Engineer: The target, an NTF2 (nuclear transport factor 2) family protein from Litoribacter, is: METINNTQQLNKALVEAFDEAFSRGDYKAIADLMAEDVEWKMVGEFHLKGKGEIQEMFKSMEGMGLPEIWPSTKVAEGDRIVAEGTMKALDREGKIFRAAYVDSYLINNGKIKVLTSYVTTLKDDINQNPG

The starting minibinder is: SSAYERAMEAARELIARLRELRRQALEGRDVEGRVDVGLLMRSFYLEALFDRLAREAAGSSGGKRRELREAKREIERARRRFMRALR

This is the structural model for those sequences.
């Protein structure tokens, strides 16, 4: 029981570190949380294989404004974490897109091995009390 | 089709989508609910892909490398123009 809770706590902390690094644009810190053979699947959009491809994508994003991220529920079982939240994406001119996300993480040896992202744009009628 | 051909088709589809959304925004239509983080992330993914393909072509074909770089620039321009129309 407590060993399982300790592993789940460590995995939740890893996801929190990922979110924090992403919100700062600290792409090196993000890469350090990933396995060398990491996969990042954004469902319906792309599938990146290996840390090198992910780092190349981060390089193309360097001109964008930083996202604001509001993590919420995290569910942990074994090596898998499912994290929900909302975000606001900003460009350099301050324009805002709002989205809800679910990220499913498979963690191996303290590193992200697979990240599967589901992202849905939030519309005004759906976001009666945006945070 | 080859990886090159698939990437160019994906880029053309993305650019057409961004241009159409920009046109609708300029006509006063509400398009904000049709823009998502996934669309923006796909645009960055394609730019990175084209940079990689251009590097892989550097020793063999200047024309192909030029086409890949032009496609990357058009993605950047289409995204930028669309984002400006959202204000």
């Amino acid at each position: 029981m407590e060993t399982i809770n300790n592993t789940q706590q460590l995995n939740k902390a890893l996801v929190e570190a990922f979110d924090e690094a992403f919100s700062r644009g600290d792409y090196k810190a993000i890469a350090d949380l990933m396995a060398e053979d990491v996969e990042w699947k954004m469902v319906g959009e792309f599938h990146l294989k290996g840390k090198g491809e992910i780092q190349e994508m981060f390089k193309s994003m360097e001109g964008m404004g930083l996202p604001e991220i509001w993590p919420s529920t995290k569910v942990a079982e074994g090596d898998r974490i499912v994290a929900e939240g909302t975000m606001k994406a900003l460009d350099r001119e301050g324009k805002i897109f709002r989205a809800a996300y679910v990220d499913s993480y498979l963690i191996n040896n303290g590193k992200i091995k697979v990240l599967t992202s589901y992202v849905t744009t939030l519309k005004d009628d759906i976001n009666q009390n945006p945070g | 089709s080859s990886a090159y051909e698939r990437a160019m088709e994906a880029a053309r589809e993305l650019i057409a989508r961004l241009r159409e959304l920009r046109r609708q925004a300029l006509e006063g239509r509400d398009v904000e609910g049709r823009v998502d983080v996934g669309l923006l992330m796909r645009s960055f993914y394609l730019e990175a892909l084209f940079d990689r393909l251009a590097r892989e072509a550097a020793g063999s074909s200047g024309g192909k490398r030029r086409e890949l770089r032009e496609a990357k620039r058009e993605i950047e321009r289409a995204r930028r123009r669309f984002m400006r129309a959202l204000r």

Where do they meet?

Analyst: The binder's second helix lies along target Met42, Phe46, Met57 and Met61, while a loop and its third helix reach target Phe97. Every structure and binding outcome here is computed, and none is measured. Mutations are always in the binder, and the template is the best design so far.

Engineer: Take tyrosine in place of Lys72, which has no steady contact, and arginine in place of Met83, which rests on target Asp91 and Phe97. Is that a gain-of-binding variant?

Analyst: No, it is predicted to lose binding, and has no reliable pose. A charge may suit position 83 poorly, though the mutations can't be separated.

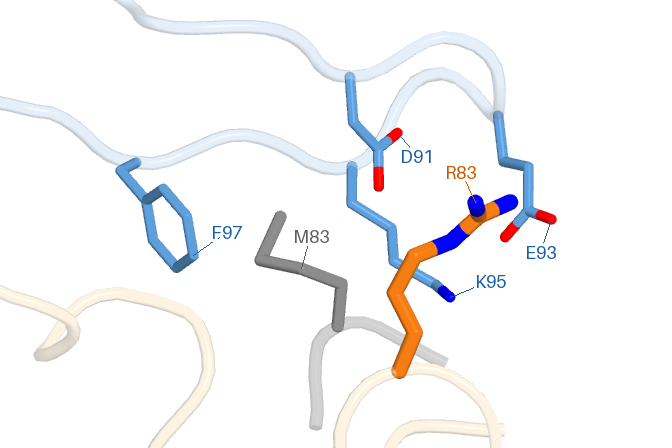
Arginine in place of Met83, overlaid on the earlier pose near target Asp91 and Phe97, with old side chain gray, new orange and target blue. Only one of the repeated predictions is pictured each time, with dashes for its possible hydrogen bonds; only those that persist from model to model count as bonds in the text.

Engineer: What happens to affinity with glutamate in place of Arg19, off the interface, and phenylalanine in place of Met41, which touches target Trp40, Met42, Phe46, Met57 and Met61?

Analyst: Predicted affinity rises, and this becomes the template. Phe41 settles against target Met42 and Met57, while Glu19 makes no steady contact. A rigid ring plausibly fits well between flexible methionines, though neither mutation appears alone.

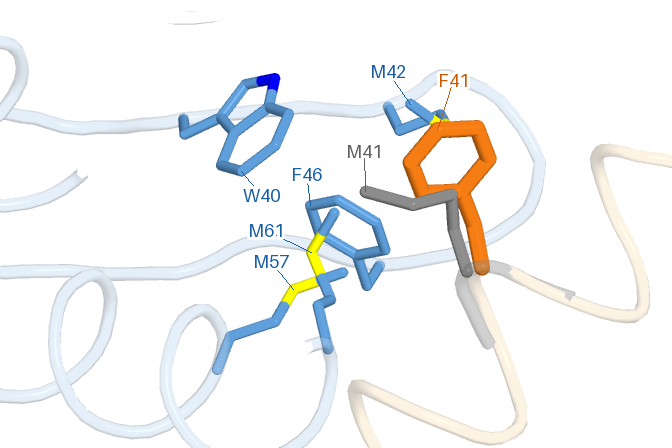
Phenylalanine in place of Met41, with target Met42, Phe46 and Met57.

Engineer: Tyr45 lies against target Phe46, Leu48 and Met57, and Glu47 grazes target Ser60. How well does it bind with tryptophan in place of Tyr45 and glutamine in place of Glu47?

Analyst: Probably far less well, as the model finds no dependable pose. Tryptophan may be too bulky there.

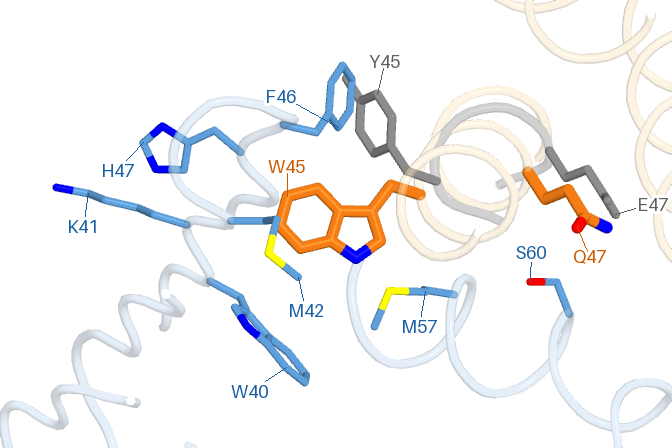
Tryptophan in place of Tyr45 and glutamine in place of Glu47, with target Phe46, Met57 and Ser60.

Engineer: Do alanine in place of Gly38, which brushes target Glu45 and Thr121, and isoleucine in place of Phe41, on target Met42 and Met57, make a better binder?

Analyst: No, a far worse one by prediction, with no clear placement. Position 38 may lack room, or branched isoleucine may replace the ring badly.

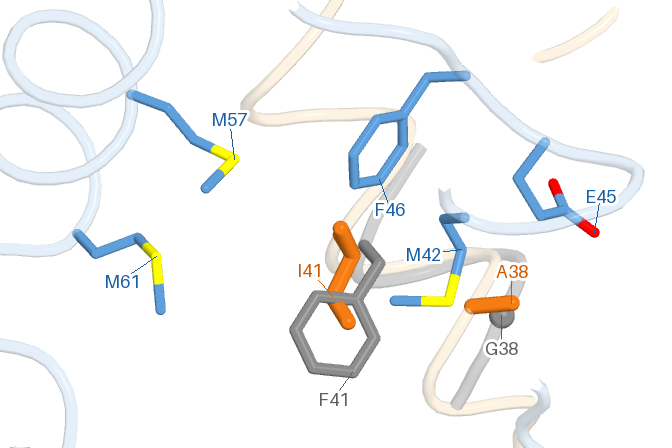
Isoleucine in place of Phe41 and alanine in place of Gly38, with target Met42, Glu45 and Met57.

Engineer: Next are aspartate in place of Leu39, beside target Glu45, tryptophan in place of Phe41, on the target methionines, alanine in place of Arg52, salt-bridged to target Glu53 and Glu56, and aspartate in place of Met83, on target Asp91 and Phe97. Would this outcompete the template?

Analyst: It is predicted to lose heavily, with no trustworthy pose. Adding acids near target acids while removing salt bridges could explain that.

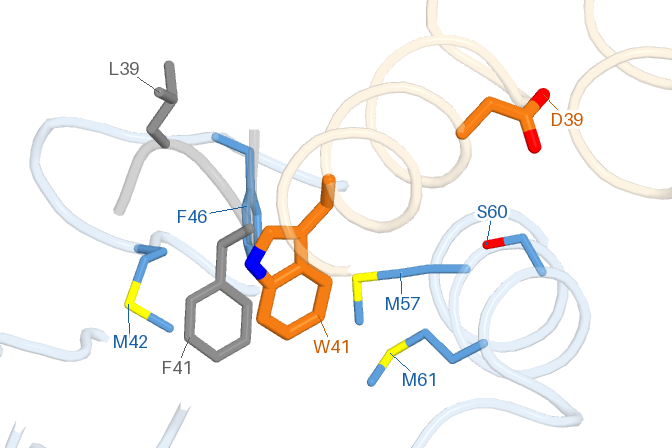
Tryptophan in place of Phe41 and aspartate in place of Leu39, with target Met42, Phe46 and Met57.

Engineer: Consider asparagine in place of Glu32 and tyrosine in place of Asp36, which skim target Lys123 and Thr121 respectively. Add asparagine in place of Ala48, against target Glu56 and Met57, and histidine in place of Arg84, now without a steady partner. Does it gain binding?

Analyst: No, the predicted loss is large and the pose unresolved. Asparagine may crowd Ala48's spot, among other possible causes.

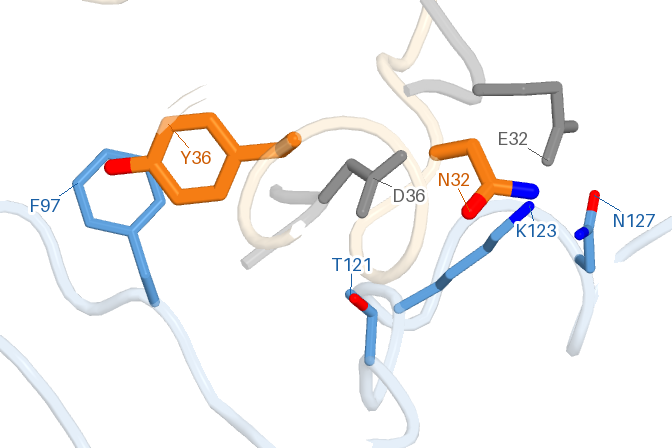
Tyrosine in place of Asp36 and asparagine in place of Glu32, overlaid near target Thr121 and Lys123.

Engineer: Now take leucine in place of Glu20 and glutamate in place of Arg84, both off the interface, with proline in place of Glu32 and glycine in place of Leu39, which graze target Lys123 and Glu45 respectively. What happens to affinity?

Analyst: Predicted affinity rises sharply, and all four mutations enter the template. Pro32 lightly meets target Lys95, Arg98 and Asp124. Binder Phe41 gains target Phe22 and Leu86 gains target Ile96, although Arg42 loses its salt bridge and Met83 moves to target Met64. Proline may stiffen the loop, but no mutation can take sole credit.

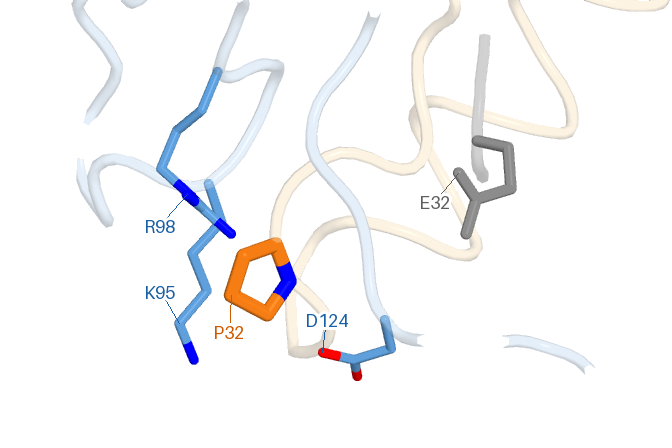
Proline in place of Glu32, with the old binder overlaid, near target Lys95, Arg98 and Asp124.

Engineer: How does it bind with leucine in place of Val31, near target Asp124, leucine in place of Gly39, near target Glu45, alanine in place of Gly63, which lacks contacts, and glutamate in place of Met83, on target Met64?

Analyst: Probably less well. In the model Glu83 forms a salt bridge with target Arg92, but the binder loses packing on target Phe22 and Ile96 and Asp36's hydrogen bond to target Thr121. The bridge apparently can't repay those losses.

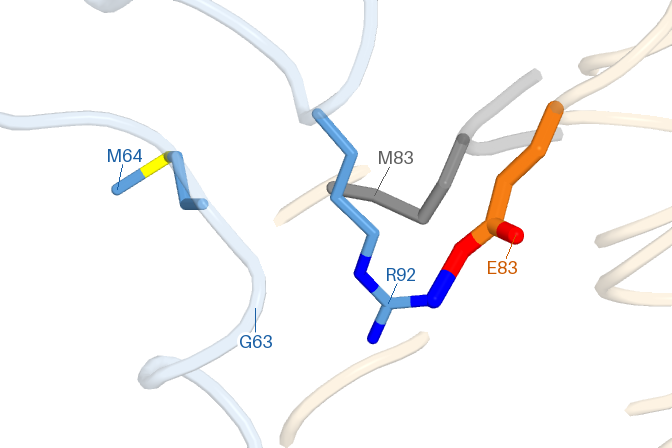
Glutamate in place of Met83, with target Met64 and Arg92.

Engineer: Gly28 and Pro32 brush target Lys95, Asp36 hydrogen-bonds to target Thr121, and Arg52 pairs with target Glu56. Do tyrosine in place of Gly28, tryptophan in place of Pro32, glutamine in place of Asp36 and histidine in place of Arg52 improve the binder?

Analyst: No, it is predicted to be much worse. The pose shifts, Gln36 merely rests on target Thr121, and the other new residues find no steady partner. Losing both polar links may contribute.

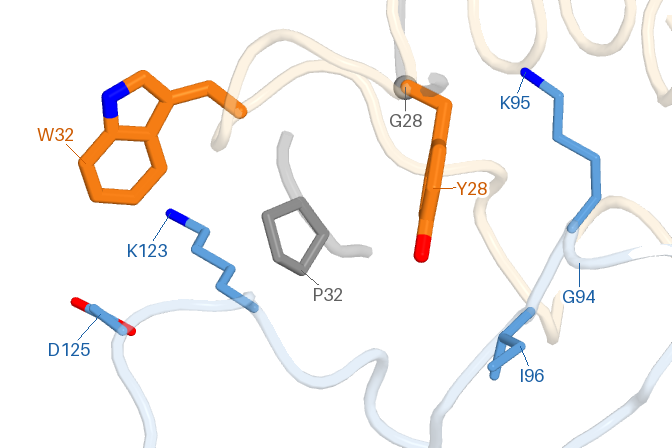
Tryptophan in place of Pro32 and tyrosine in place of Gly28, with the old binder overlaid, near target Lys95 and Ile96.

Engineer: Take threonine in place of Leu40, on target Met64 and Phe97, and asparagine in place of Arg42, hydrogen-bonded to target Glu45's backbone. Add asparagine in place of Phe44 and arginine in place of Tyr45, both on target Met57 and its neighbours. Would that beat the template?

Analyst: It would be expected to lose badly, and no convincing pose emerges. Polar side chains probably can't replace this much hydrophobic packing.

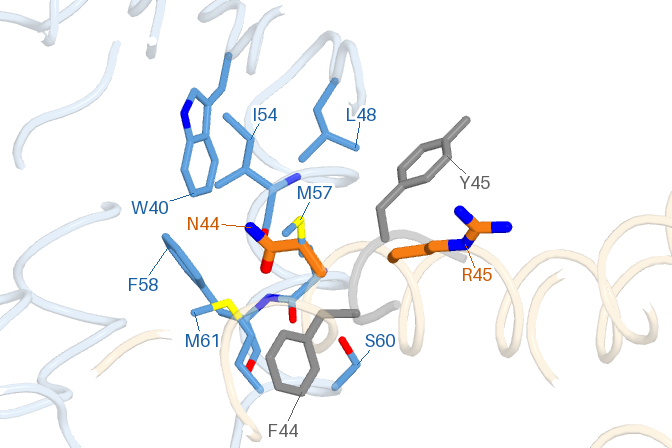
Arginine in place of Tyr45 and asparagine in place of Phe44, overlaid near target Leu48, Met57 and Met61.

Engineer: What about tryptophan in place of Phe41 and tyrosine in place of Phe44, both on target methionines, with leucine in place of Glu47, on target Ser60, and glutamine in place of the binder's contact-free Glu56? Is binding gained?

Analyst: No, predicted binding is neutral, so the template stays. Trp41 additionally reaches target Trp40, Phe46 and Met61, Tyr44 keeps the backbone hydrogen bond to target Ser60, and Leu47 touches that serine. But binder Tyr45 loses target Met57 and Asp36 loses its hydrogen bond, so gains and losses may cancel.

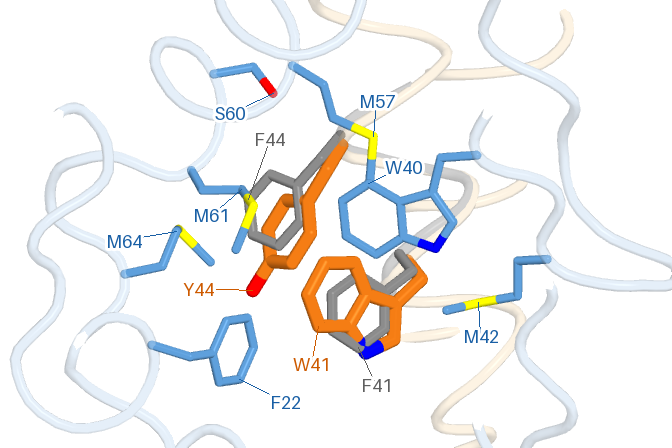
Tryptophan in place of Phe41 and tyrosine in place of Phe44, with target Phe22, Trp40, Met57 and Met61.

Engineer: How does affinity respond to tyrosine in place of Gly33, which skims target Ile96, Arg98 and Thr121, and methionine in place of Tyr45, on target Phe46, Leu48 and Met57?

Analyst: Predicted affinity falls steeply, leaving no settled pose. The loop may have no space for a ring, and methionine lacks tyrosine's flat face.

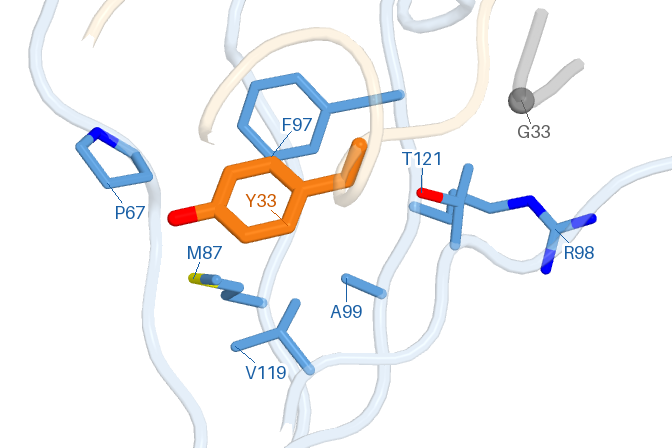
Tyrosine in place of Gly33, overlaid near target Phe97, Arg98 and Thr121.

Engineer: Try alanine in place of Val31, near target Asp124, threonine in place of Val35, on target Ile96 and Phe97, asparagine in place of Gly38, near target Thr121, and leucine in place of Tyr45, on target Phe46. How well does it bind?

Analyst: Probably far less well, with the modelled placement uncertain. Hydrophobicity alone may not suffice at 45, though the changes at 35 and 38 are also suspects.

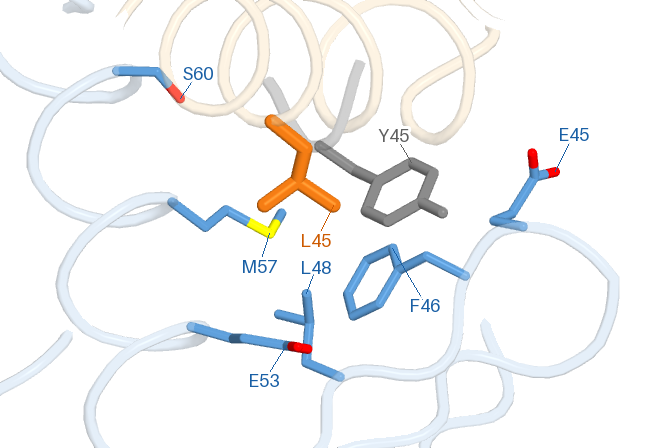
Leucine in place of Tyr45, overlaid near target Phe46, Leu48 and Met57.

Engineer: Val35 touches target Ile96 and Phe97, Val37 target Phe97, Ala99 and Val119, Gly39 grazes target Glu45, and Ala58 has no partner. Do isoleucine in place of Val35, alanine in place of Val37, serine in place of Gly39 and serine in place of Ala58 make a better binder?

Analyst: No, a much poorer one is predicted, without a firm pose. Shrinking Val37 may leave a gap against the target's strands.

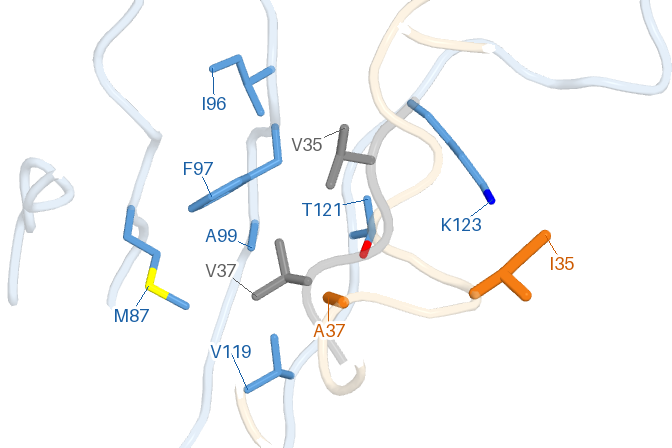
Alanine in place of Val37 and isoleucine in place of Val35, overlaid near target Phe97, Ala99 and Val119.

Engineer: Now take asparagine in place of Phe44, phenylalanine in place of Tyr45 and aspartate in place of Ala48, all touching target Met57, plus methionine in place of Phe82, on target Met64. Would this outcompete the template?

Analyst: No, it is predicted to fall far behind, with no credible pose. Polar groups at 44 and 48 could explain it, so this says little about Tyr45's hydroxyl.

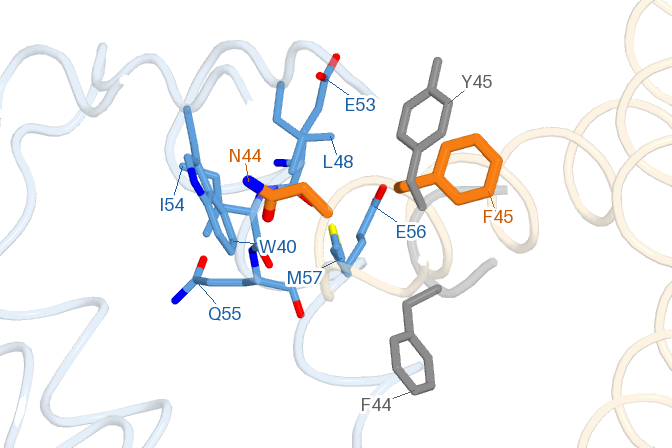
Phenylalanine in place of Tyr45 and asparagine in place of Phe44, overlaid near target Leu48, Glu56 and Met57.

Engineer: Is binding gained with histidine in place of Arg42, bonded to target Glu45's backbone, and asparagine in place of Tyr45, on target Phe46, Leu48 and Met57?

Analyst: No, the predicted loss is large. His42 keeps the hydrogen bond, but the pose shifts and Asn45 retains only target Phe46. Asparagine seems too small and polar to span the patch.

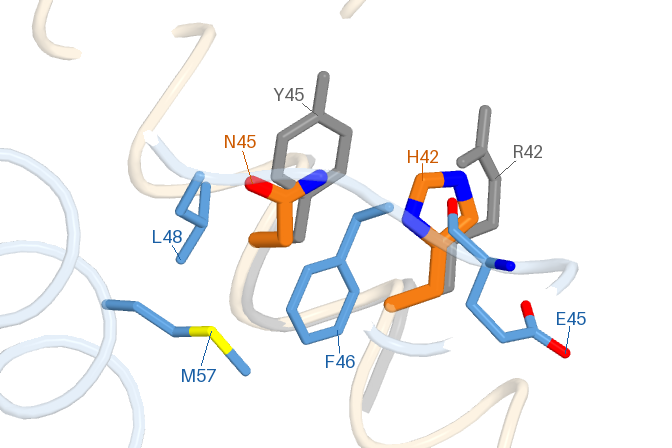
Asparagine in place of Tyr45 and histidine in place of Arg42, with target Glu45, Phe46, Leu48 and Met57.

Engineer: What happens to affinity with phenylalanine in place of Pro32, lightly touching target Lys95, and leucine in place of Gly38, lightly touching target Glu45 and Thr121?

Analyst: Predicted affinity drops sharply. Phe32 meets target Lys95 and Ile96, and Leu38 meets target Met42, Glu45 and Val119, yet binder Phe41 loses target Phe22. The contacts don't explain so large a fall; perhaps the bulk keeps the helix from seating.

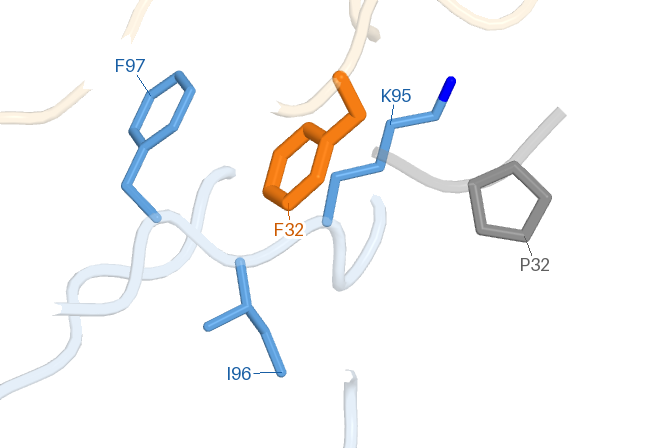
Phenylalanine in place of Pro32, with the old binder overlaid, near target Lys95, Ile96 and Phe97.

Engineer: How does it bind with methionine in place of Phe44, on target Met57, Met61 and Met64, and aspartate in place of Tyr45, on target Phe46, Leu48 and Met57?

Analyst: Probably much less well, since the model can't place it reliably. Both rings go, and burying aspartate against hydrophobic residues is likely costly.

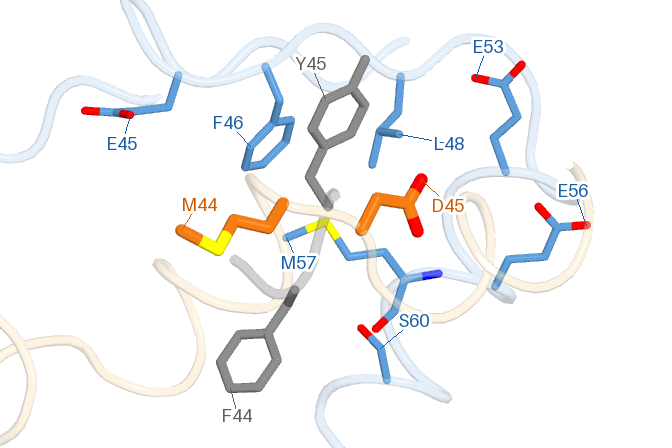
Methionine in place of Phe44 and aspartate in place of Tyr45, overlaid near target Phe46, Leu48 and Met57.

Engineer: Do tyrosine in place of Phe44, among the target methionines, and glutamate in place of Ala48, against target Glu56 and Met57, make a better binder?

Analyst: No, a far worse one by prediction, with no secure pose. Tyr44 is tolerated in the neutral variant, so suspicion falls on Glu48, which could crowd and repel target Glu56.

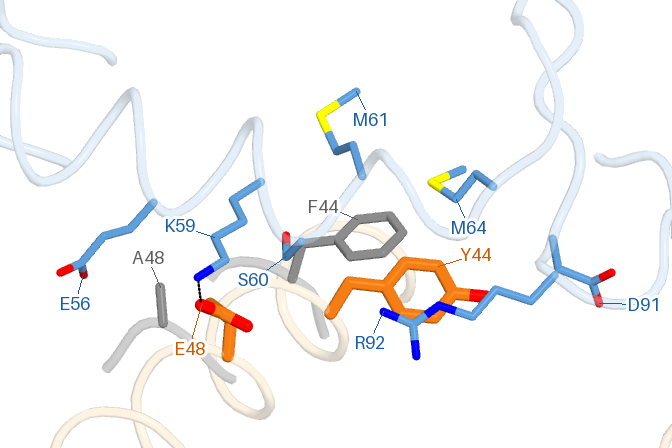
Tyrosine in place of Phe44 and glutamate in place of Ala48, with target Glu56, Ser60 and Met61.

Engineer: Which design is best overall?

Analyst: The template carrying Glu19, Leu20, Pro32, Gly39, Phe41 and Glu84, predicted to bind far better than the start: SSAYERAMEAARELIARLELLRRQALEGRDVPGRVDVGGLFRSFYLEALFDRLAREAAGSSGGKRRELREAKREIERARRRFMEALR

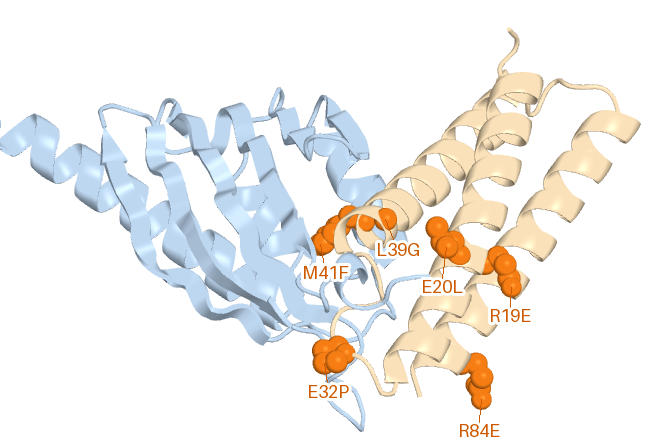
The final complex, target pale blue and binder pale orange, with side chains changed from the start as orange spheres.

Engineer: What does this target want from a binder?

Analyst: The predictions favor aromatic rings at binder positions 41, 44 and 45, covering the hydrophobic surface around target Met57. Every variant replacing Tyr45 fares far worse, though always with other mutations present. They also favor binder Val35, Val37 and Leu40 around target Phe97, and nonpolar residues at 82, 83 and 86 against target Met64. At the edges, the best model has binder Asp36 bonding to target Thr121, Arg42 to target Glu45's backbone, and Arg52 and Arg55 pairing with target Glu56.

Because mutations come in groups, the cautions are inferences: keep binder positions 33, 38 and 48 small, and avoid large rings at 32, charge at 83 and polar replacements in the hydrophobic core. Extra contacts alone don't ensure better predicted binding.